Side-chain substitutions in an antibody against a Kangiella CASTOR ACT domain-containing protein

The target was a CASTOR ACT domain-containing protein from Kangiella: MDKKPHLKLLDAQFDVHRLLSMTDLEDLQGSWFLSSTDEELSLVCEAINRDLLKDTVQKSELGWRAIKVAGPLDFNLTGIIAGISQVLAEAEIPIFVVSTFDTDYVLVKERKLAEALVVLKKAGYVFV

The starting antibody Fv, with heavy (HC) and light (LC) chains each numbered sequentially, was: VH: QVQLQESGPGLVKPSETLSLTCTVSGFLVGLYDLHWVRQAPGKGLEWLGVIRVFSLTDYNTPFTSRLTISVDTSKNQFSLKLSSVTAADTAVYYCARKGSFGSLHWGQGTLVTVSS VL: EIVLTQSPDFQSVTPKEKVTITCRASQSIGSYLHWYQQKPDQSPKLLIKHASILQSGIPSRFSGSGSGTDFTLTINSLEAEDAATYYCQQSDSLPWTFGQGTKLEIK

Modelled complex:
Amino acid sequence: MDKKPHLKLLDAQFDVHRLLSMTDLEDLQGSWFLSSTDEELSLVCEAINRDLLKDTVQKSELGWRAIKVAGPLDFNLTGIIAGISQVLAEAEIPIFVVSTFDTDYVLVKERKLAEALVVLKKAGYVFV
Amino acid sequence: QVQLQESGPGLVKPSETLSLTCTVSGFLVGLYDLHWVRQAPGKGLEWLGVIRVFSLTDYNTPFTSRLTISVDTSKNQFSLKLSSVTAADTAVYYCARKGSFGSLHWGQGTLVTVSS
Amino acid sequence: EIVLTQSPDFQSVTPKEKVTITCRASQSIGSYLHWYQQKPDQSPKLLIKHASILQSGIPSRFSGSGSGTDFTLTINSLEAEDAATYYCQQSDSLPWTFGQGTKLEIK
């Protein structure tokens, strides 16, 4: 089993949107992640963008907080997301995961954040 | 720079199909909201419809039975077909790209006259 | 559908004067209101987006204000090249609609 990474709770609130177009992306503020497939345009972005995106959003899941895995991850590491996901799944906390070149982000609903922090700390994760 | 240019026949006979093409540069069709708007001579602006990602369309109610908007990604173009035209369909036709907050960036417009 | 009513329909104005054009929506549209300038034989040109945001490249004598149902386009010191027809457009809901236009002429 790999060692537990440090975690960081990001300050911003995030939303998950299914987009109807890419029109507003150049005007987005803050951090954002885009997934483009043959079936959808999916945007995860900071909640400050809600007014900008009103007419390009098909549907949304609002009000998430992001727990970042601290530091860049080696592609050879195993079990990083599985460990975090197992702890949260055992607590019946739904998650949304975004992976980037350097690291992973685990999103939980704002209303579940306090519980998520408790169970992750009890499982031995350190928040920085 | 983003540019949009309408093209097609300037004269169409009554009962036939009006067909226009908008050629774009500076962005890829199929990933952006693309609109058609028209302006009859001496009149105001009338929104016709939009095509979005995955060819999802919405048409203004009076045109739902006659209007088709489509995209050709290989040519970076989108098009309008309006069937069963009458003199009331004589107008300058504009293609447009959606900007921020639902503003519009317009092509140059092309006059289509419906006449025998 | 949302009706936009502009006022006045027509205005003849002296250069350097302040010009105010209004647009009233039949229901609240938040700030989803945009202003365009159209000169004869040209396409509309975006001036103001989202009630008050000046489009890049537009002179600072143009400004917009309002929210909800009442909106205003202001030209603080009119120039001769501002003679045109002005339109408001809403994007709060489909179908998107336009005001009937305000024609501005120079005395």
């Amino acid at each position: 089993m790999d060692k537990k990474p440090h975690l960081k709770l990001l300050d911003a609130q995030f939303d998950v949107h299914r987009l109807l177009s890419m029109t507003d992306l150049e005007d987005l503020q803050g951090s954002w992640f885009l997934s483009s497939t043959d079936e959808e345009l999916s945007l995860v972005c900071e909640a400050i963008n809600r007014d900008l995106l009103k007419d390009t959003v098909q549907k949304s899941e609002l009000g998430w907080r992001a727990i970042k895995v601290a530091g860049p991850l080696d592609f050879n590491l195993t079990g990083i997301i599985a460990g975090i996901s197992q702890v949260l799944a055992e607590a019946e906390i739904p998650i949304f995961v975004v992976s980037t070149f350097d690291t992973d982000y685990v999103l939980v609903k704002e209303r579940k954040l306090a519980e998520a922090l408790v169970v992750l700390k009890k499982a031995g994760y350190v928040f920085v | 720079q983003v540019q949009l240019q309408e093209s097609g026949p300037g004269l169409v006979k009554p009962s036939e199909t009006l067909s226009l093409t908008c050629t774009v540069s500076g962005f890829l069709v199929g990933l952006y909201d693309l609109h058609w708007v028209r302006q009859a001579p001496g009149k105001g602006l009338e929104w016709l419809g939009v095509i979005r990602v995955f060819s999802l369309t919405d048409y203004n109610t009076p045109f739902t039975s006659r209007l088709t908007i489509s995209v050709d990604t290989s040519k970076n173009q989108f098009s309008l077909k309006l069937s069963s035209v009458t003199a009331a369909d004589t107008a300058v036709y504009y293609c447009a790209r959606k900007g921020s907050f639902g503003s519009l960036h317009w092509g140059q417009g092309t006059l289509v006259t419906v006449s025998s | 559908e949302i009706v936009l009513t502009q006022s006045p329909d027509f205005q003849s104005v002296t250069p350097k004067e302040k010009v105010t054009i209004t647009c009233r929506a039949s229901q609240s549209i938040g700030s989803y209101l945009h202003w365009y300038q159209q000169k004869p034989d040209q396409s509309p040109k975006l001036l103001i987006k989202h009630a008050s945001i000046l489009q890049s490249g537009i002179p600072s004598r143009f400004s917009g204000s309002g929210s909800g149902t009442d909106f205003t386009l202001t030209i603080n010191s009119l120039e001769a090249e501002d003679a045109a027809t002005y339109y408001c457009q809403q994007s709060d809901s489909l179908p998107w609609t336009f005001g009937q236009g305000t024609k501005l002429e120079i005395k």

All structures and outcomes described here were computed, and remain plausible predictions untested by experiment.

1. HC R52→Y raised computed binding, and this variant became the incumbent. Arginine and tyrosine both lay against target L20, but an aromatic ring may be the better partner for a leucine. Other contacts formed as well: HC D33 closed against target S21 and hydrogen-bonded to T23, while LC W96 met target D55. Part of the gain could therefore have been indirect.

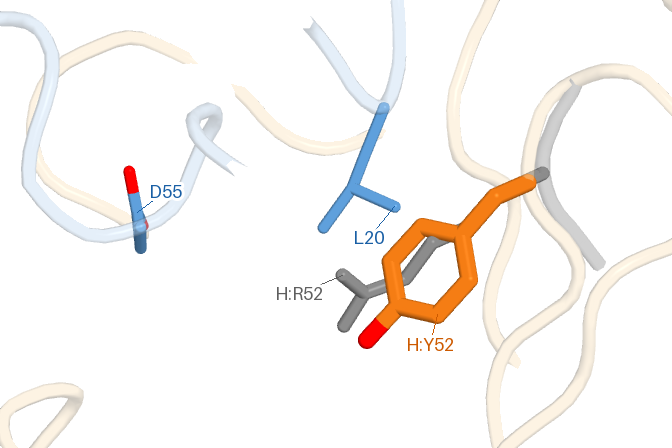
HC R52→Y, with the old side chain in gray, the new one in orange, and target L20 and D55 in blue. Throughout, dashed lines are the polar contacts of just the one model drawn; the description keeps to bonds found in a majority of the models.

2. HC G102→N was predicted to stabilize the complex and was carried forward. In CDR-H3, the glycine's backbone hydrogen bond to target D55 gave way to packing between the asparagine and that residue, and the binder shifted. HC R97 gained a salt bridge to target D24, and HC V53 and K98 engaged target S21, while HC Y32 and D33 lost contacts with target T23. The benefit may have come from this rearrangement more than from the amide itself.

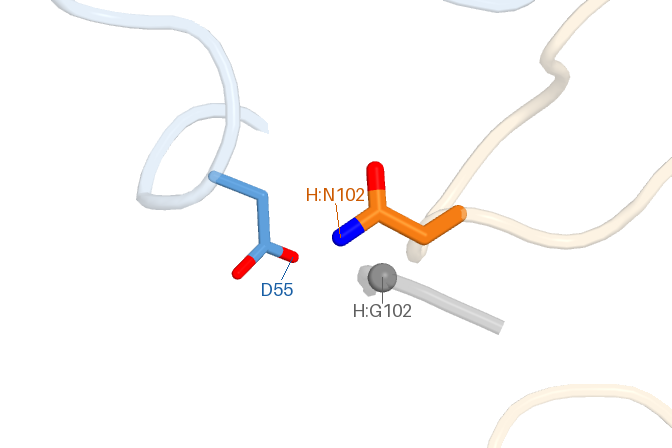
HC G102→N beside target D55.

3. HC L31→F gave a far poorer predicted binder and was discarded. This CDR-H1 residue kept its main-chain hydrogen bond with target M22, and the ring added contacts with M22 and L41. However, HC R97 switched from target D24 to E26, and hydrogen bonds from HC K98 to target S21 and HC S100 to target T23 disappeared. Accommodating the ring apparently disturbed polar contacts worth more than the added packing.

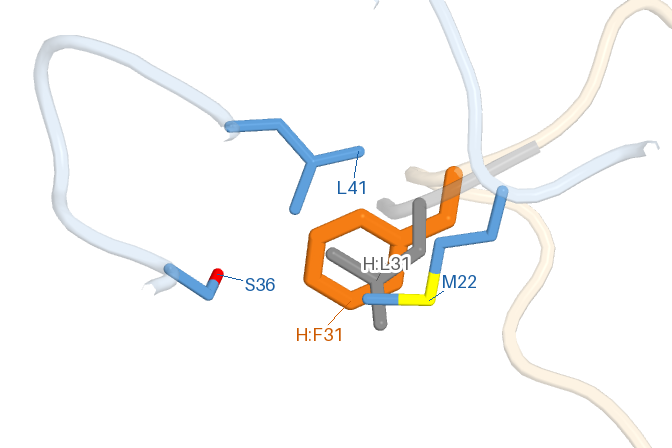
HC L31→F with target M22, S36 and L41.

4. With HC D33→A/F101→Y the modelled interface improved, and both substitutions entered the incumbent. Alanine still hydrogen-bonded to target S21, using its backbone, and tyrosine covered target D51 and L52 where phenylalanine had covered only L52. CDR-H2 also gained contacts with target L20 and D38, including a main-chain hydrogen bond from HC V53 to target L20. Removing a carboxylate near so acidic a surface plausibly helped, but neither substitution was tested alone.

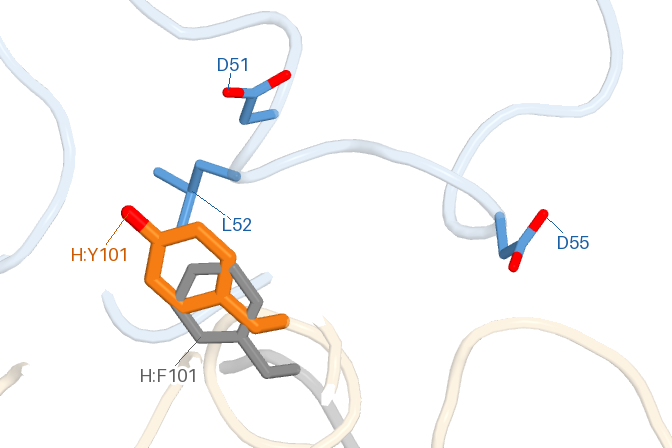
HC F101→Y with target D51, L52 and D55.

5. LC Y32→F left computed binding about level, and the tyrosine stayed. Phenylalanine still rested against target K54 but lacked the hydrogen bond to the backbone of target D51. LC D92 also lost its backbone hydrogen bond to target K54. These bonds seem to have contributed little on balance, as often happens when water can replace a polar partner.

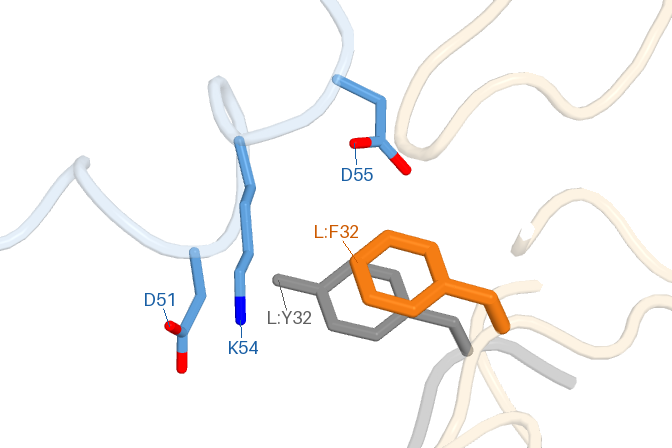
LC Y32→F near target D51, K54 and D55.

6. HC V53→L/S100→R was predicted to destabilize the complex greatly, so the incumbent stood. The serine had hydrogen-bonded to target T23, D24 and D27. Arginine exchanged that network for salt bridges with target E26 and D27, and HC R97 lost its bridge to target D24. Leucine kept the valine's hold on target L20 and also reached S21 and L41. Complementary charge probably could not replace the close fit of a small hydroxyl, although the larger leucine may have shared the blame.

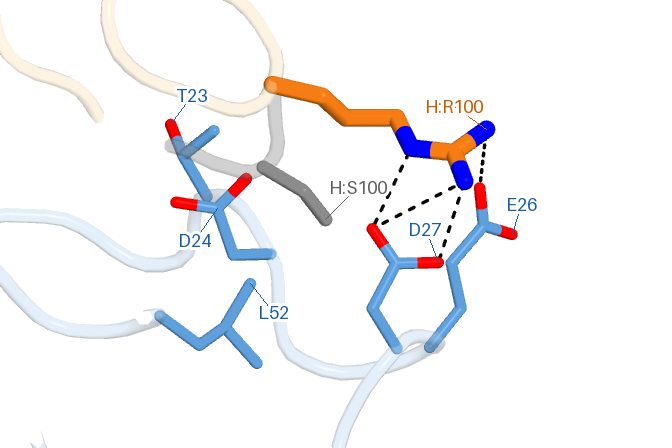
HC S100→R among target T23, D24, E26, D27 and L52.

7. Computed binding fell steeply with HC G99→E/N102→Y, which was rejected. The glycine had only grazed target T23 and D24, and the asparagine had hydrogen-bonded to the backbone of target K54. The variant could not be placed reliably on the target, so its contacts were unknown. Repulsion between the glutamate and target D24 was one possible cause, and crowding by the tyrosine another.

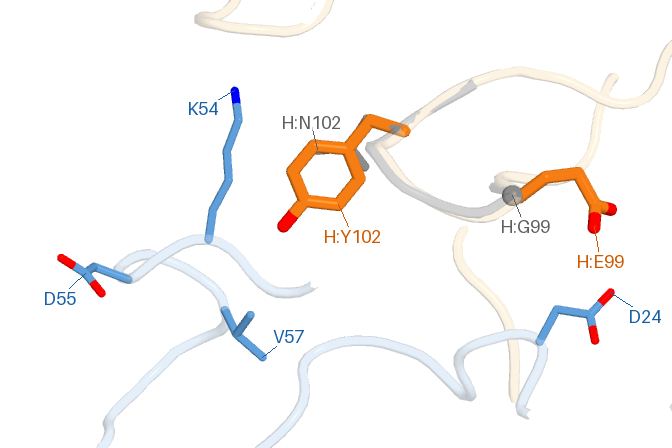
HC G99→E/N102→Y with target D24, K54, D55 and V57.

8. HC Y32→F/F54→E/S100→T/Y101→N made the modelled interface deteriorate sharply and was dropped. HC F54 had lain across target D38, E39 and E40, whereas glutamate found no lasting contact, presumably repelled by that acidic stretch. Threonine kept the serine's hydrogen bond to target D27 but not those to T23 and D24. Asparagine traded packing against target D51 for hydrogen bonds to the backbone of D51 and L52, and HC F32 preserved the contacts with target M22 and T23. HC positions 54 and 100 were the likeliest sources of the loss, though neither was isolated.

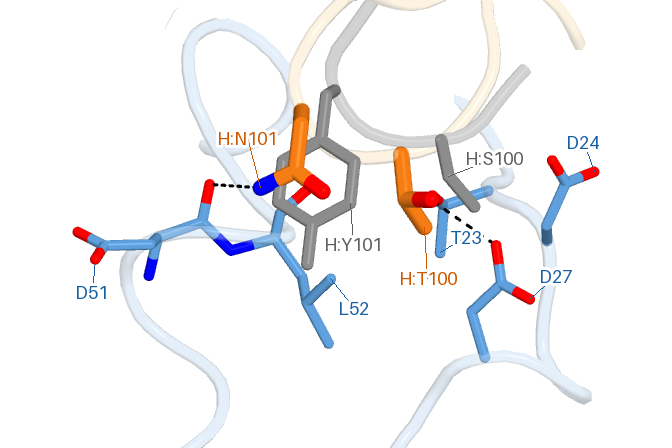
HC S100→T/Y101→N with target T23, D24, D27, D51 and L52.

9. HC Y32→N/Y101→N was a much poorer predicted binder than the incumbent and was set aside. The first tyrosine had rested on target M22 and T23, the second on target D51 and L52. No dependable binding geometry emerged with the two asparagines. Small amides probably could not supply the broad surfaces of the rings, but the cost of each replacement remained unresolved.

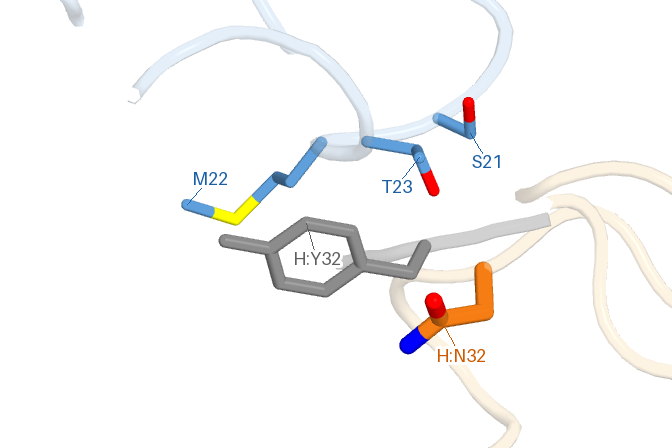
HC Y32→N beside target S21, M22 and T23.

10. HC S55→G/N102→G together with LC S93→K/W96→I sent computed binding up and gave a new incumbent. The restored HC G102 made a backbone hydrogen bond to target D55 in place of the asparagine's bond to target K54, and HC K98 gained a salt bridge to target D55. The other three positions had no persistent contact with the target before or after. They may have acted through loop shape or overall charge, so the result did not establish that glycine was preferable at HC 102.

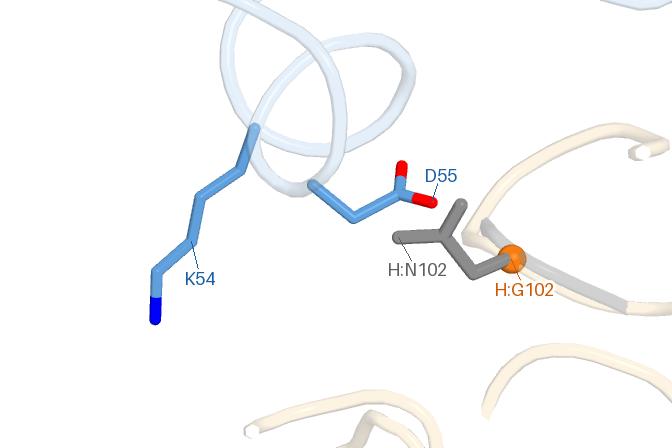
HC N102→G with target K54 and D55.

11. HC L31→I/Y52→H/H105→Y with LC Y32→D was predicted to destabilize the complex severely and was not retained. Histidine scarcely reached target L20, which HC Y52 had covered. LC D32 formed a salt bridge with target K54 but gave up the tyrosine's packing there and its hydrogen bond to target D51. HC Y105 preserved the contacts with target D24, and HC I31 added packing against target M22 and L41, while HC A33 lost its bond to target S21. The loss of two tyrosine contact surfaces was a plausible, unproven cause.

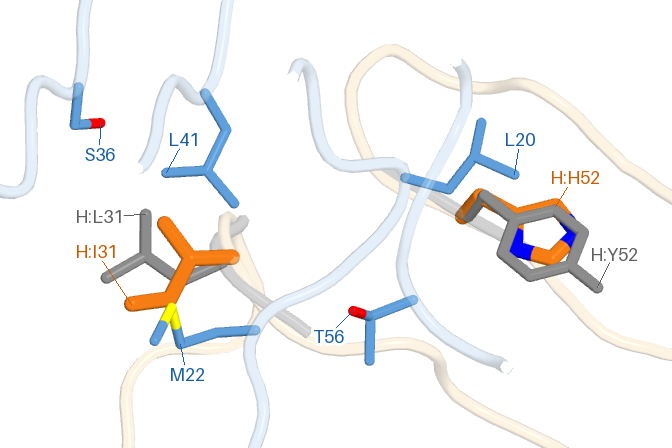
HC L31→I/Y52→H with target L20, M22, S36, L41 and T56.

12. HC L31→S/F54→K lowered computed binding, leaving the incumbent in place. Serine maintained the main-chain hydrogen bond with target M22. Lysine lay along target D38, E39 and E40 as phenylalanine had, and added a hydrogen bond to the backbone of target T37. These contacts did not explain the decline, and the seemingly suitable charge did not prevent it.

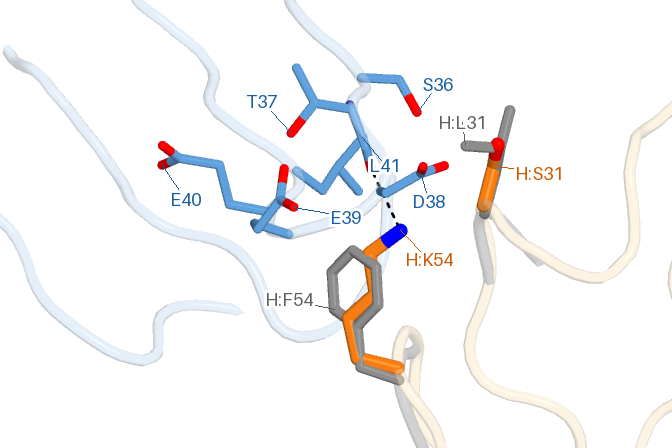
HC L31→S/F54→K alongside target S36 through L41.

13. For HC V53→L/K98→N/S100→L with LC K49→Y, the modelled interface deteriorated greatly, and none of the substitutions was kept. Salt bridges from HC K98 to target D55 and from the framework residue LC K49 to target D27 vanished, although HC N98 hydrogen-bonded to target S21 and T23. HC L100 touched target D27 without any of the serine's hydrogen bonds, and HC R97 and H105 both released target D24. HC L53 added a contact with target S21. Depriving these aspartates of their partners was the most likely cause.

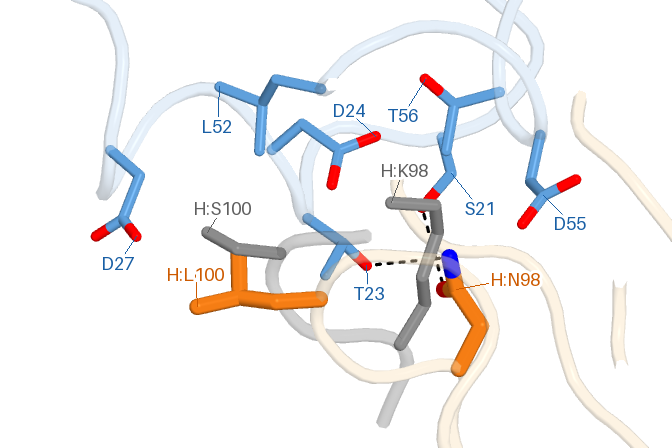
HC K98→N/S100→L with target S21, T23, D24, D27, L52, D55 and T56.

14. LC D92→E made no appreciable difference to predicted stability, and aspartate was retained. Either acid formed a salt bridge from CDR-L3 to target K54, whose flexible side chain presumably accommodated the extra methylene.

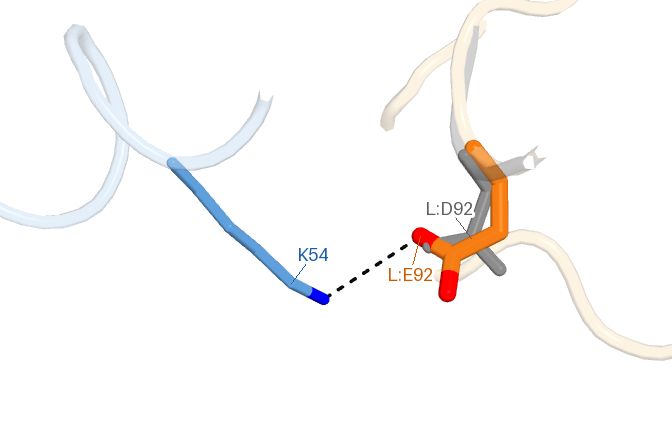
LC D92→E beside target K54.

15. HC G99→N produced a poorer predicted binder and did not displace the incumbent. Like glycine, asparagine only brushed target D24. Its neighbor HC S100, however, lost its backbone hydrogen bond to target D24 and its packing against D24 and D27. Glycine probably allowed the loop conformation that seated the serine, which would also fit the decline in variant 7.

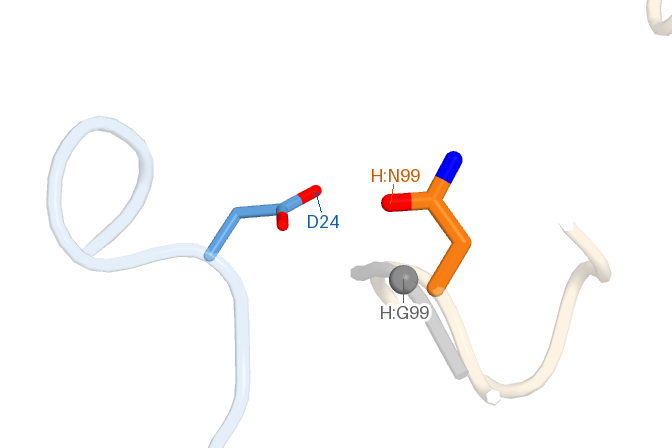
HC G99→N near target D24.

The best design overall was variant 10, a far better predicted binder than the starting antibody, with a confidently modelled interface. It carried HC D33→A/R52→Y/S55→G/F101→Y and LC S93→K/W96→I, with HC 102 back at its original glycine.

Its sequence was: VH: QVQLQESGPGLVKPSETLSLTCTVSGFLVGLYALHWVRQAPGKGLEWLGVIYVFGLTDYNTPFTSRLTISVDTSKNQFSLKLSSVTAADTAVYYCARKGSYGSLHWGQGTLVTVSS VL: EIVLTQSPDFQSVTPKEKVTITCRASQSIGSYLHWYQQKPDQSPKLLIKHASILQSGIPSRFSGSGSGTDFTLTINSLEAEDAATYYCQQSDKLPITFGQGTKLEIK

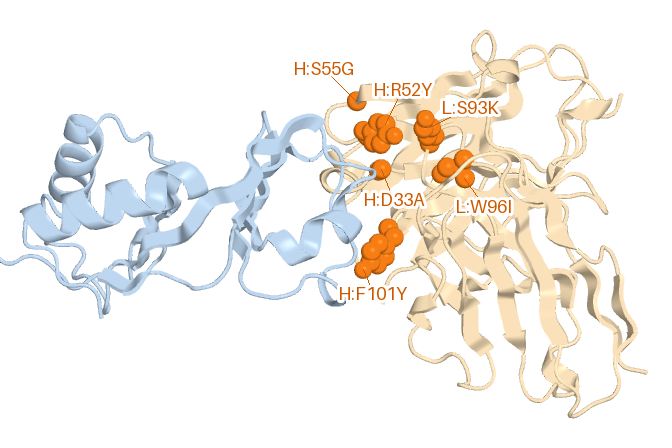
The final complex, with the target in pale blue, the binder in pale orange, and side chains that differ from the start as orange spheres.

The predictions favored a binder that gave the target's aspartates well-placed polar partners. At the center was a small hydroxyl, HC S100, bonded to target T23, D24 and D27, with glycine beside it at HC 99. Around it, HC R97 and H105 engaged target D24, LC K49 paired with target D27, and HC K98 paired with target D55. The backbone of HC 31, 33 and 53 held the target's L20–M22 loop, with leucine, alanine and valine as the respective side chains.

Aromatic rings were favored over the remaining surface: HC Y52 on target L20, HC Y32 on target M22 and T23, HC F54 on target D38–E40, and HC Y101 on target D51 and L52. Of these, only HC Y52 was supported by a single substitution. Near target K54 there was more latitude, with tyrosine or phenylalanine accepted at LC 32 and either acid at LC 92.

The predictions disfavored phenylalanine at HC 31 and asparagine at HC 99. Less certainly, because the evidence came from combined substitutions, they disfavored enlarging HC S100, removing the lysines that paired with target aspartates, exchanging the contact rings for smaller polar or charged groups, and placing new acids near the target's own.